Biochemist: The target is an RCK N-terminal domain-containing protein from Cyanophyceae.

Target sequence: MAKLHQVNSSDKLLRWLHPGQFDWDEKRPTSAAFKDDEMSVDILCLTTIEESYDRAKKIGKNAVVSIPAELVIEKGLEVKHDPVDGNDAHAVILGKKTKSIAKFLATNCEVEIYPSKDEPS

Starting nanobody, numbered sequentially along the chain: EVQLLESGGGEVQPGGSLRLSCAASGFTESIYQMSWYRQAPGKQREWVSTIDDDDDTYYAESVKGRFTISRDNAKNTLYLQMSSLRAEDTAVYYCAAYSGSDKGSDGAIYWGQGTLVTVKP

A model of the two together, with the target as the first chain:
Amino acid sequence: MAKLHQVNSSDKLLRWLHPGQFDWDEKRPTSAAFKDDEMSVDILCLTTIEESYDRAKKIGKNAVVSIPAELVIEKGLEVKHDPVDGNDAHAVILGKKTKSIAKFLATNCEVEIYPSKDEPS
Amino acid sequence: EVQLLESGGGEVQPGGSLRLSCAASGFTESIYQMSWYRQAPGKQREWVSTIDDDDDTYYAESVKGRFTISRDNAKNTLYLQMSSLRAEDTAVYYCAAYSGSDKGSDGAIYWGQGTLVTVKP
């Protein structure tokens, strides 16, 4: 069994977006993208943006954003490395994402791969 | 069995209005985003509008100010009020729902079979 990564404030986390989870006026994700209680992310230092995006496309996701782990921890949320079959970089962000927290994360992420407006096939 | 059933399509003159409905049934997990997409003949399916579980709404630039997305949670139904219709709005309109747990492989996107809107030239 591989050792789990201890997520720290210097890590960056990749969040996949479903079609329609992108606010084209603000050029950022909608807050809905950040509301799951066990919110899936990839730990950037354990993967690449391209590899993460290739996995995301297989399940119909069309964009990738990055979130500094520091901001997640600042809001009192826990990030737990949670490897799954086919994705050793997988982690979950635990804790209740209030509307305010979800908006904060959506506003303070960076877009790594923009969605296409002609999604999905 | 999960089903999304669109209705309300038809023929309309330019400048006219239509109201599309999408009835959702068979979901055992929460639906926290619903969207409308459309596909014109010979073109790729394109995103039109999204509503999330906090009733925040988002629109493609081409429909902004003319279309209104809404939902009725009691009826588990999504709506698209279309006004000031143009010939380029002619398409099959599809309802989509994001449902499920975001654990490891994220939730699924479900699609309806579509309803045809024809705006006569």

All structures and outcomes here are predictions, not measurements.

In the first trial, would the binder mutations D54→S + S105→K be a gain or a loss for binding?

Structural biologist: Neither one, as predicted, so the starting design remains the template, our best so far. In CDR2, S54 still rests against target K99 but loses the aspartate's salt bridge to target K35. In CDR3, lysine at 105 only grazes target I59, as serine does.

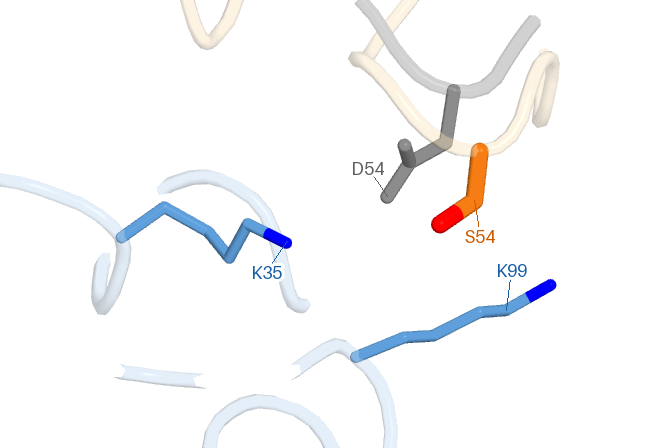
D54→S beside target K35 and K99, with the old side chain gray, the new one orange and target residues blue. Dashes in these pictures mark polar contacts in a single prediction; only those that persist from model to model count as bonds in the text.

Biochemist: Any binding benefit from D102→N + G107→Y?

Structural biologist: None. It's a predicted liability, with no reliable placement of the binder. Asparagine lacks the charge that pairs D102 with target R15, while tyrosine adds bulk where G107 brushes target H18. Either could be responsible.

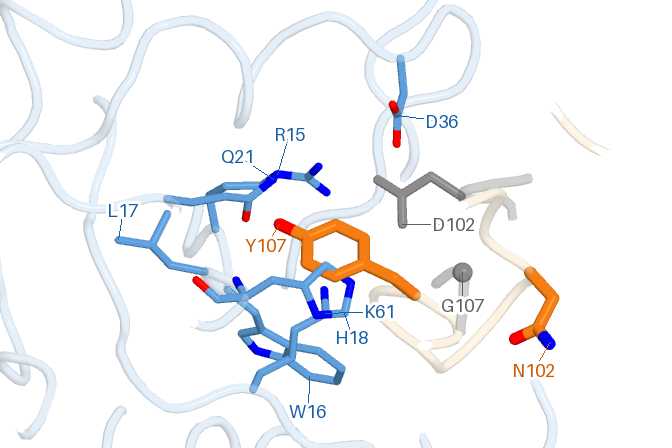
D102→N + G107→Y laid onto the template's pose, near target R15, H18 and D36.

Biochemist: After Y32→M, does the binder attach better than before?

Structural biologist: Yes, it is predicted to attach better, and this becomes the template. In CDR1, Y32 hydrogen-bonds to target D36, whereas M32 lies against target K35. Binder Y98 takes over the bond to D36, so the flexible methionine may let nearby side chains settle more favorably.

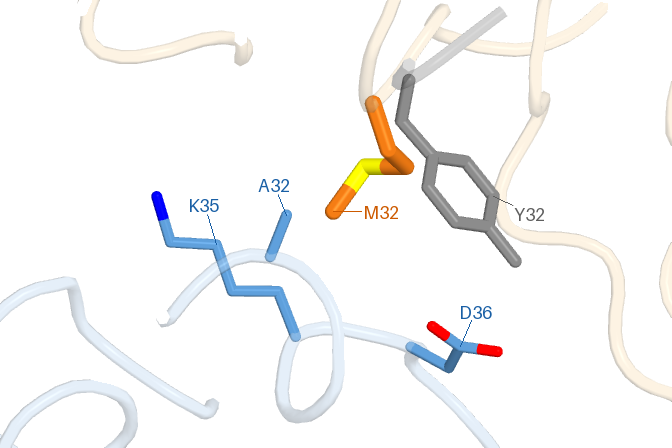
Y32→M with target A32, K35 and D36.

Biochemist: Does M32→Y + S105→L bring stronger binding than the template's?

Structural biologist: No, computed binding weakens. Y32 bonds to target H18 instead of leaning on target K35, and binder Y98 loses target D36. The backbone hydrogen bond to target S40 passes from binder position 105 to G104. The preceding trial makes tyrosine the likelier cause.

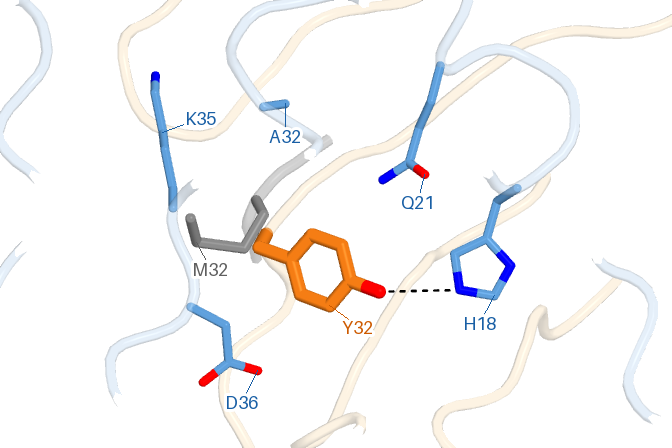
M32→Y with target H18, K35 and D36.

Biochemist: Would D52→N + D53→A be a gain or a loss?

Structural biologist: A large predicted loss. In the template's CDR2, D52 sits against target A32 and D53 forms a salt bridge with target K35. Removing both charges may loosen this loop's hold, but the variant yields no dependable pose to inspect.

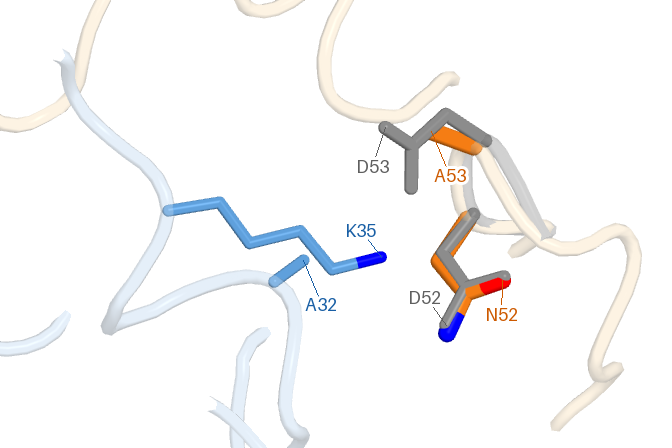
D52→N + D53→A superimposed on the template's pose, beside target A32 and K35.

Biochemist: Any benefit from D54→L + G104→S?

Structural biologist: None, the pair is a modelled liability. L54 keeps touching target K99 but gives up the bridge to target K35, and S104 only skims target S40. Losing that bridge is tolerated in the first trial, so the cost may come from leucine among charged groups, or from losing glycine's flexibility.

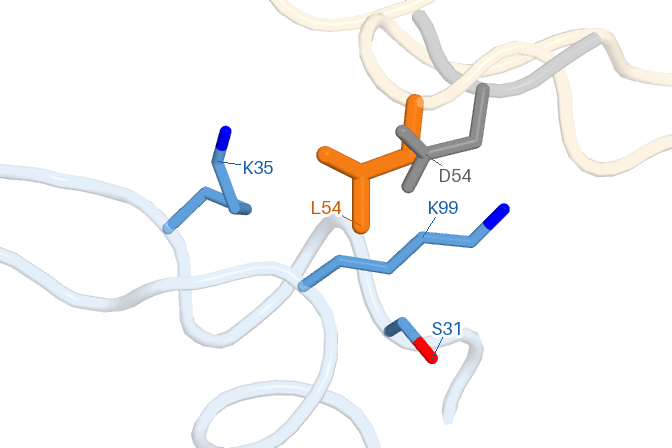
D54→L with target S31, K35 and K99.

Biochemist: Could you say whether the binder attaches better after G100→H + D106→W + G107→D?

Structural biologist: Yes, it is expected to, and all three enter the template. These CDR3 positions previously make only glancing contact. Now H100 hydrogen-bonds to target D36, and W106 spreads across target R15, W16, S40, V41 and I59. D107 forms salt bridges with target R15 and K61 and a hydrogen bond with Q21. A broad ring on a partly nonpolar patch, beside an acid meeting two bases, looks complementary. The pose also shifts, though, and no single mutation can take the credit.

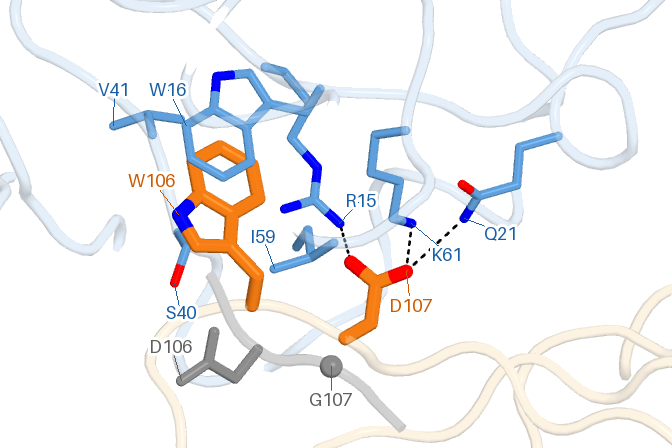
D106→W + G107→D among target R15, W16, Q21, V41, I59 and K61.

Biochemist: Does H100→R + S105→L strengthen binding over the template?

Structural biologist: Yes, stronger binding is predicted, and both are kept. Where histidine reaches only target D36, the longer, positively charged arginine pairs with target D36 and E38. L105 retains the backbone bond to target S40 and adds packing against target V84 and H90. Either or both could help.

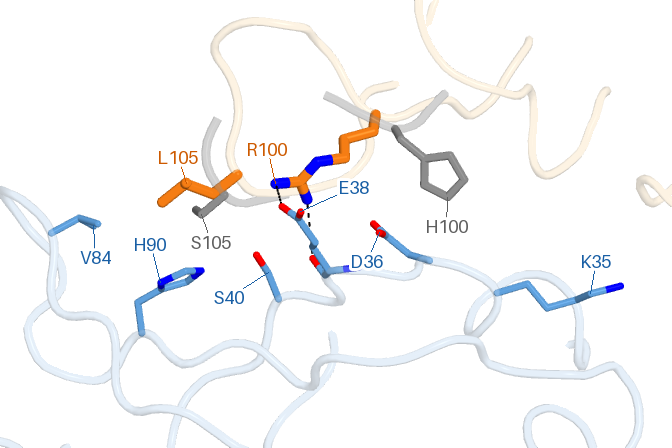
H100→R + S105→L with target D36, E38, S40, V84 and H90.

Biochemist: Is D52→I + D107→T a gain or a loss?

Structural biologist: A large computed loss, leaving the binder's position uncertain. Threonine cannot replace the salt bridges from D107 to target R15 and K61, and isoleucine puts a branched, nonpolar group by target A32. Their effects can't be separated.

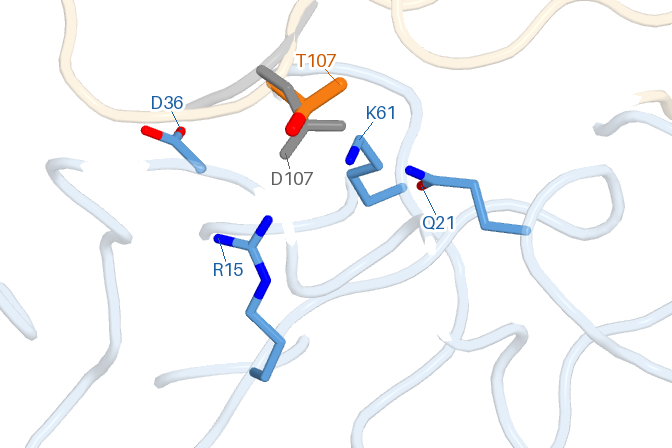
D107→T laid onto the template's pose, near target R15, Q21 and K61.

Biochemist: Any benefit from E29→F + W106→D + I109→L?

Structural biologist: None. It's a severe predicted liability, and the pose shifts. Of the tryptophan's whole patch, D106 retains only target I59. L109 loses the isoleucine's contacts with target H18 and K61, while binder position 29 has no lasting contact either way. Lost CDR3 packing is the likely explanation.

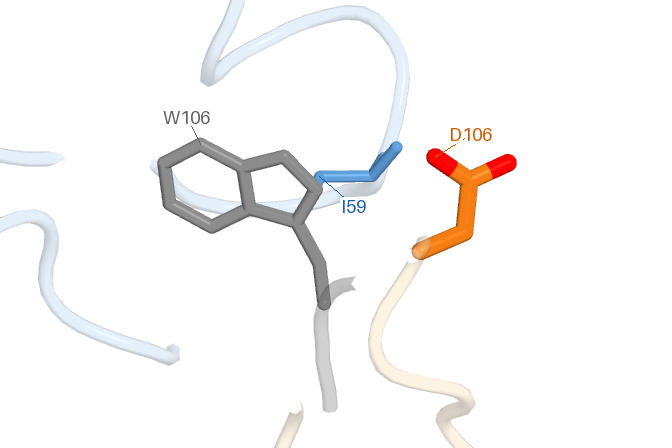
W106→D near target I59, with the old binder laid onto the new pose.

Biochemist: With M32→Y alone, does the binder attach better?

Structural biologist: No, it attaches less well in the prediction. M32 rests on target A33 in this template. Tyrosine instead meets target K35 and hydrogen-bonds to target D36, while binder Q33 trades its packing on target A32 for a bond to target G20. These contacts don't clearly explain the loss, but methionine again comes out ahead.

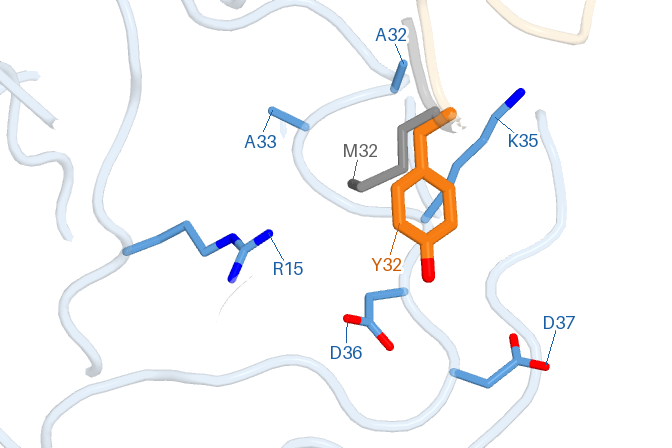
M32→Y with target A32, A33, K35 and D36.

Biochemist: Does M32→Y + W106→S give stronger binding than the template?

Structural biologist: No, predicted binding weakens sharply. Y32 again moves to target K35 and D36, and the small S106 scarcely reaches target I59 and K61. Binder Q33, Y37 and Y98 lose contacts too. Since tyrosine alone costs less, removing the tryptophan appears to do additional damage.

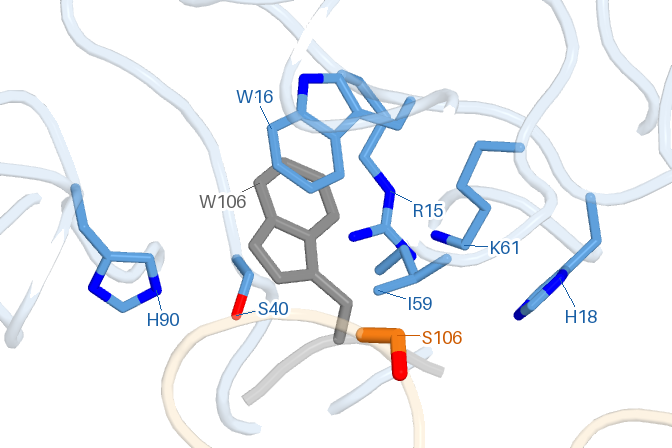
W106→S with target R15, W16, I59, K61 and H90.

Biochemist: Would S101→R + L105→A be a gain or a loss?

Structural biologist: A predicted gain, and both join the template. S101 has no stable partner, but R101 forms salt bridges with target E38 and D82 and hydrogen bonds with target S40 and D36. A105 gives up the leucine's contacts, and binder R100 loses its bridge to D36. The new arginine's fit to this acidic patch plausibly outweighs those losses.

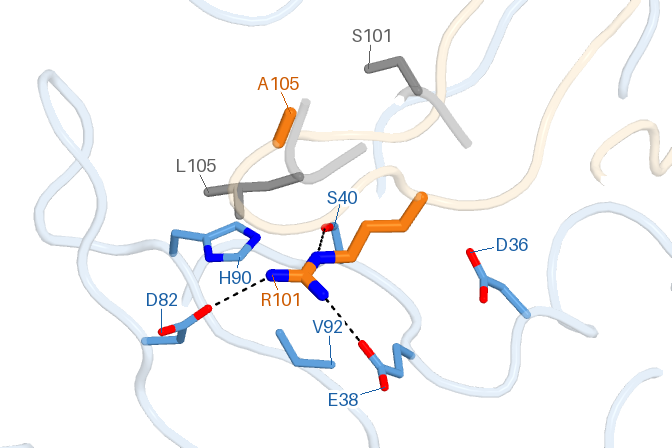
S101→R + L105→A near target E38, S40, D82 and H90, with the old binder laid onto the new pose.

Biochemist: Any benefit from D52→N + G104→L?

Structural biologist: None, it's a major liability as modelled. N52 still touches target A32, while L104 loses the glycine's faint contact with target V84. Binder R101 loses its bonds to target D36 and E38, although R100 regains its bridge to D36. Leucine may distort CDR3, but every trial replacing D52 fares badly, so that mutation is also suspect.

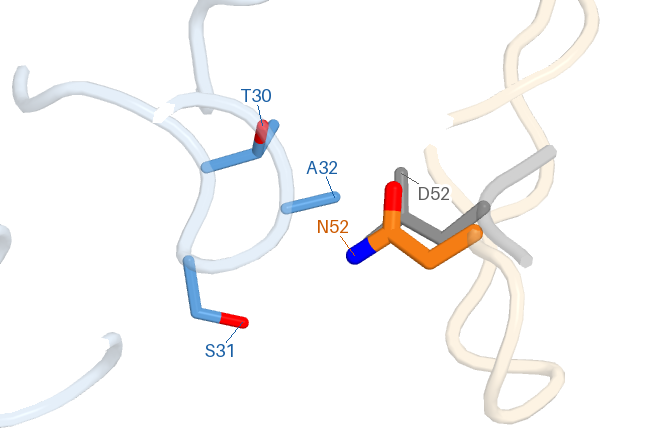
D52→N with target T30, S31 and A32.

Biochemist: After Y98→H + D107→I, does the binder attach better?

Structural biologist: No, it is expected to attach far less well, and no trustworthy pose emerges. The template's Y98 hydrogen-bonds to target H18 and lies along G20 and Q21, which a smaller histidine may not manage. Isoleucine at 107 offers no charge for target R15 and K61.

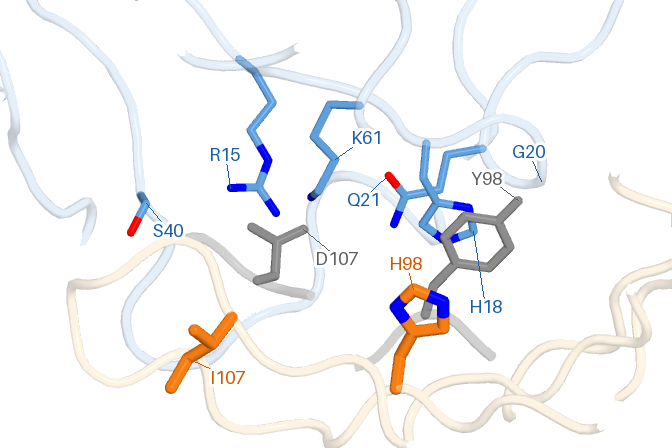
Y98→H + D107→I superimposed on the template's pose, near target R15, H18, G20, Q21 and K61.

Biochemist: Does Y58→I + R100→K bring stronger binding?

Structural biologist: No, computed binding weakens greatly. In CDR2, Y58 covers target D23 and T30, but isoleucine reaches only D23. K100 stays against target D36 and adds a bridge to D37, yet binder D54 loses its bridge to target K99 and binder Y98 leaves target G20. The cost may be spread across these sites.

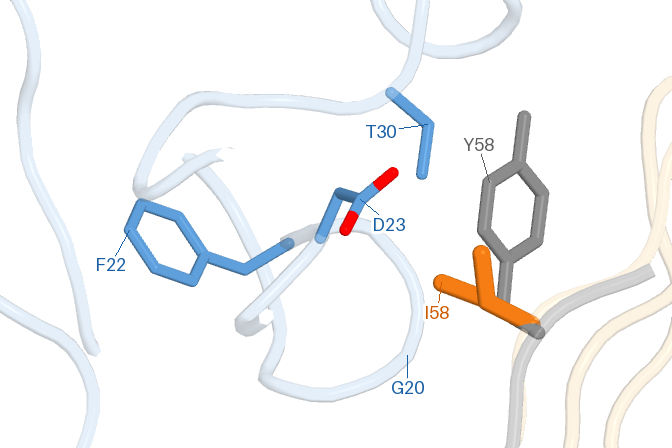
Y58→I with target D23 and T30.

Biochemist: Which design is best overall?

Structural biologist: The one carrying Y32→M + G100→R + S101→R + S105→A + D106→W + G107→D. It is predicted to bind far better than the start, with a confidently modelled interface.

Its sequence: EVQLLESGGGEVQPGGSLRLSCAASGFTESIMQMSWYRQAPGKQREWVSTIDDDDDTYYAESVKGRFTISRDNAKNTLYLQMSSLRAEDTAVYYCAAYSRRDKGAWDAIYWGQGTLVTVKP

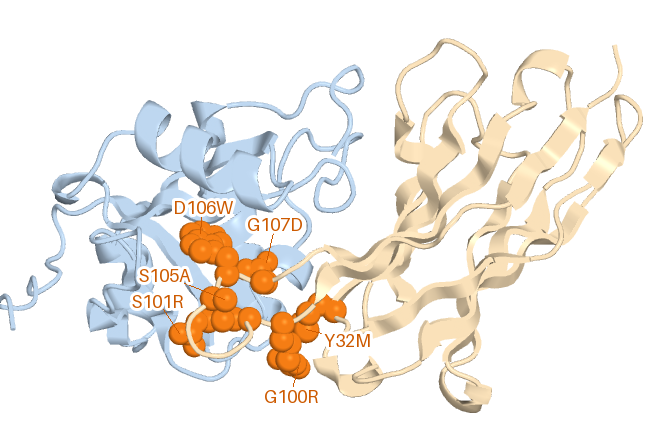
The whole final complex, with the target pale blue, the binder pale orange and side chains differing from the start as orange spheres.

Biochemist: What does this target want from a binder?

Structural biologist: The predictions favor a CDR3 that matches three surfaces: tryptophan at 106 for the patch around target W16, V41 and I59, aspartate at 107 for target R15 and K61, and arginines at 100 and 101 for target D36, E38 and D82. Binder Y98 and I109 add packing around target H18, supported by framework Y37, while framework W47 covers target G20 and W24.

They also favor methionine over tyrosine at binder position 32, an aromatic ring at 58, and an acidic CDR2 facing target K35 and K99. They disfavor shrinking the binder's W106, neutralizing D52, D53, D102 or D107, and enlarging G104, though most of those warnings rest on combined mutations.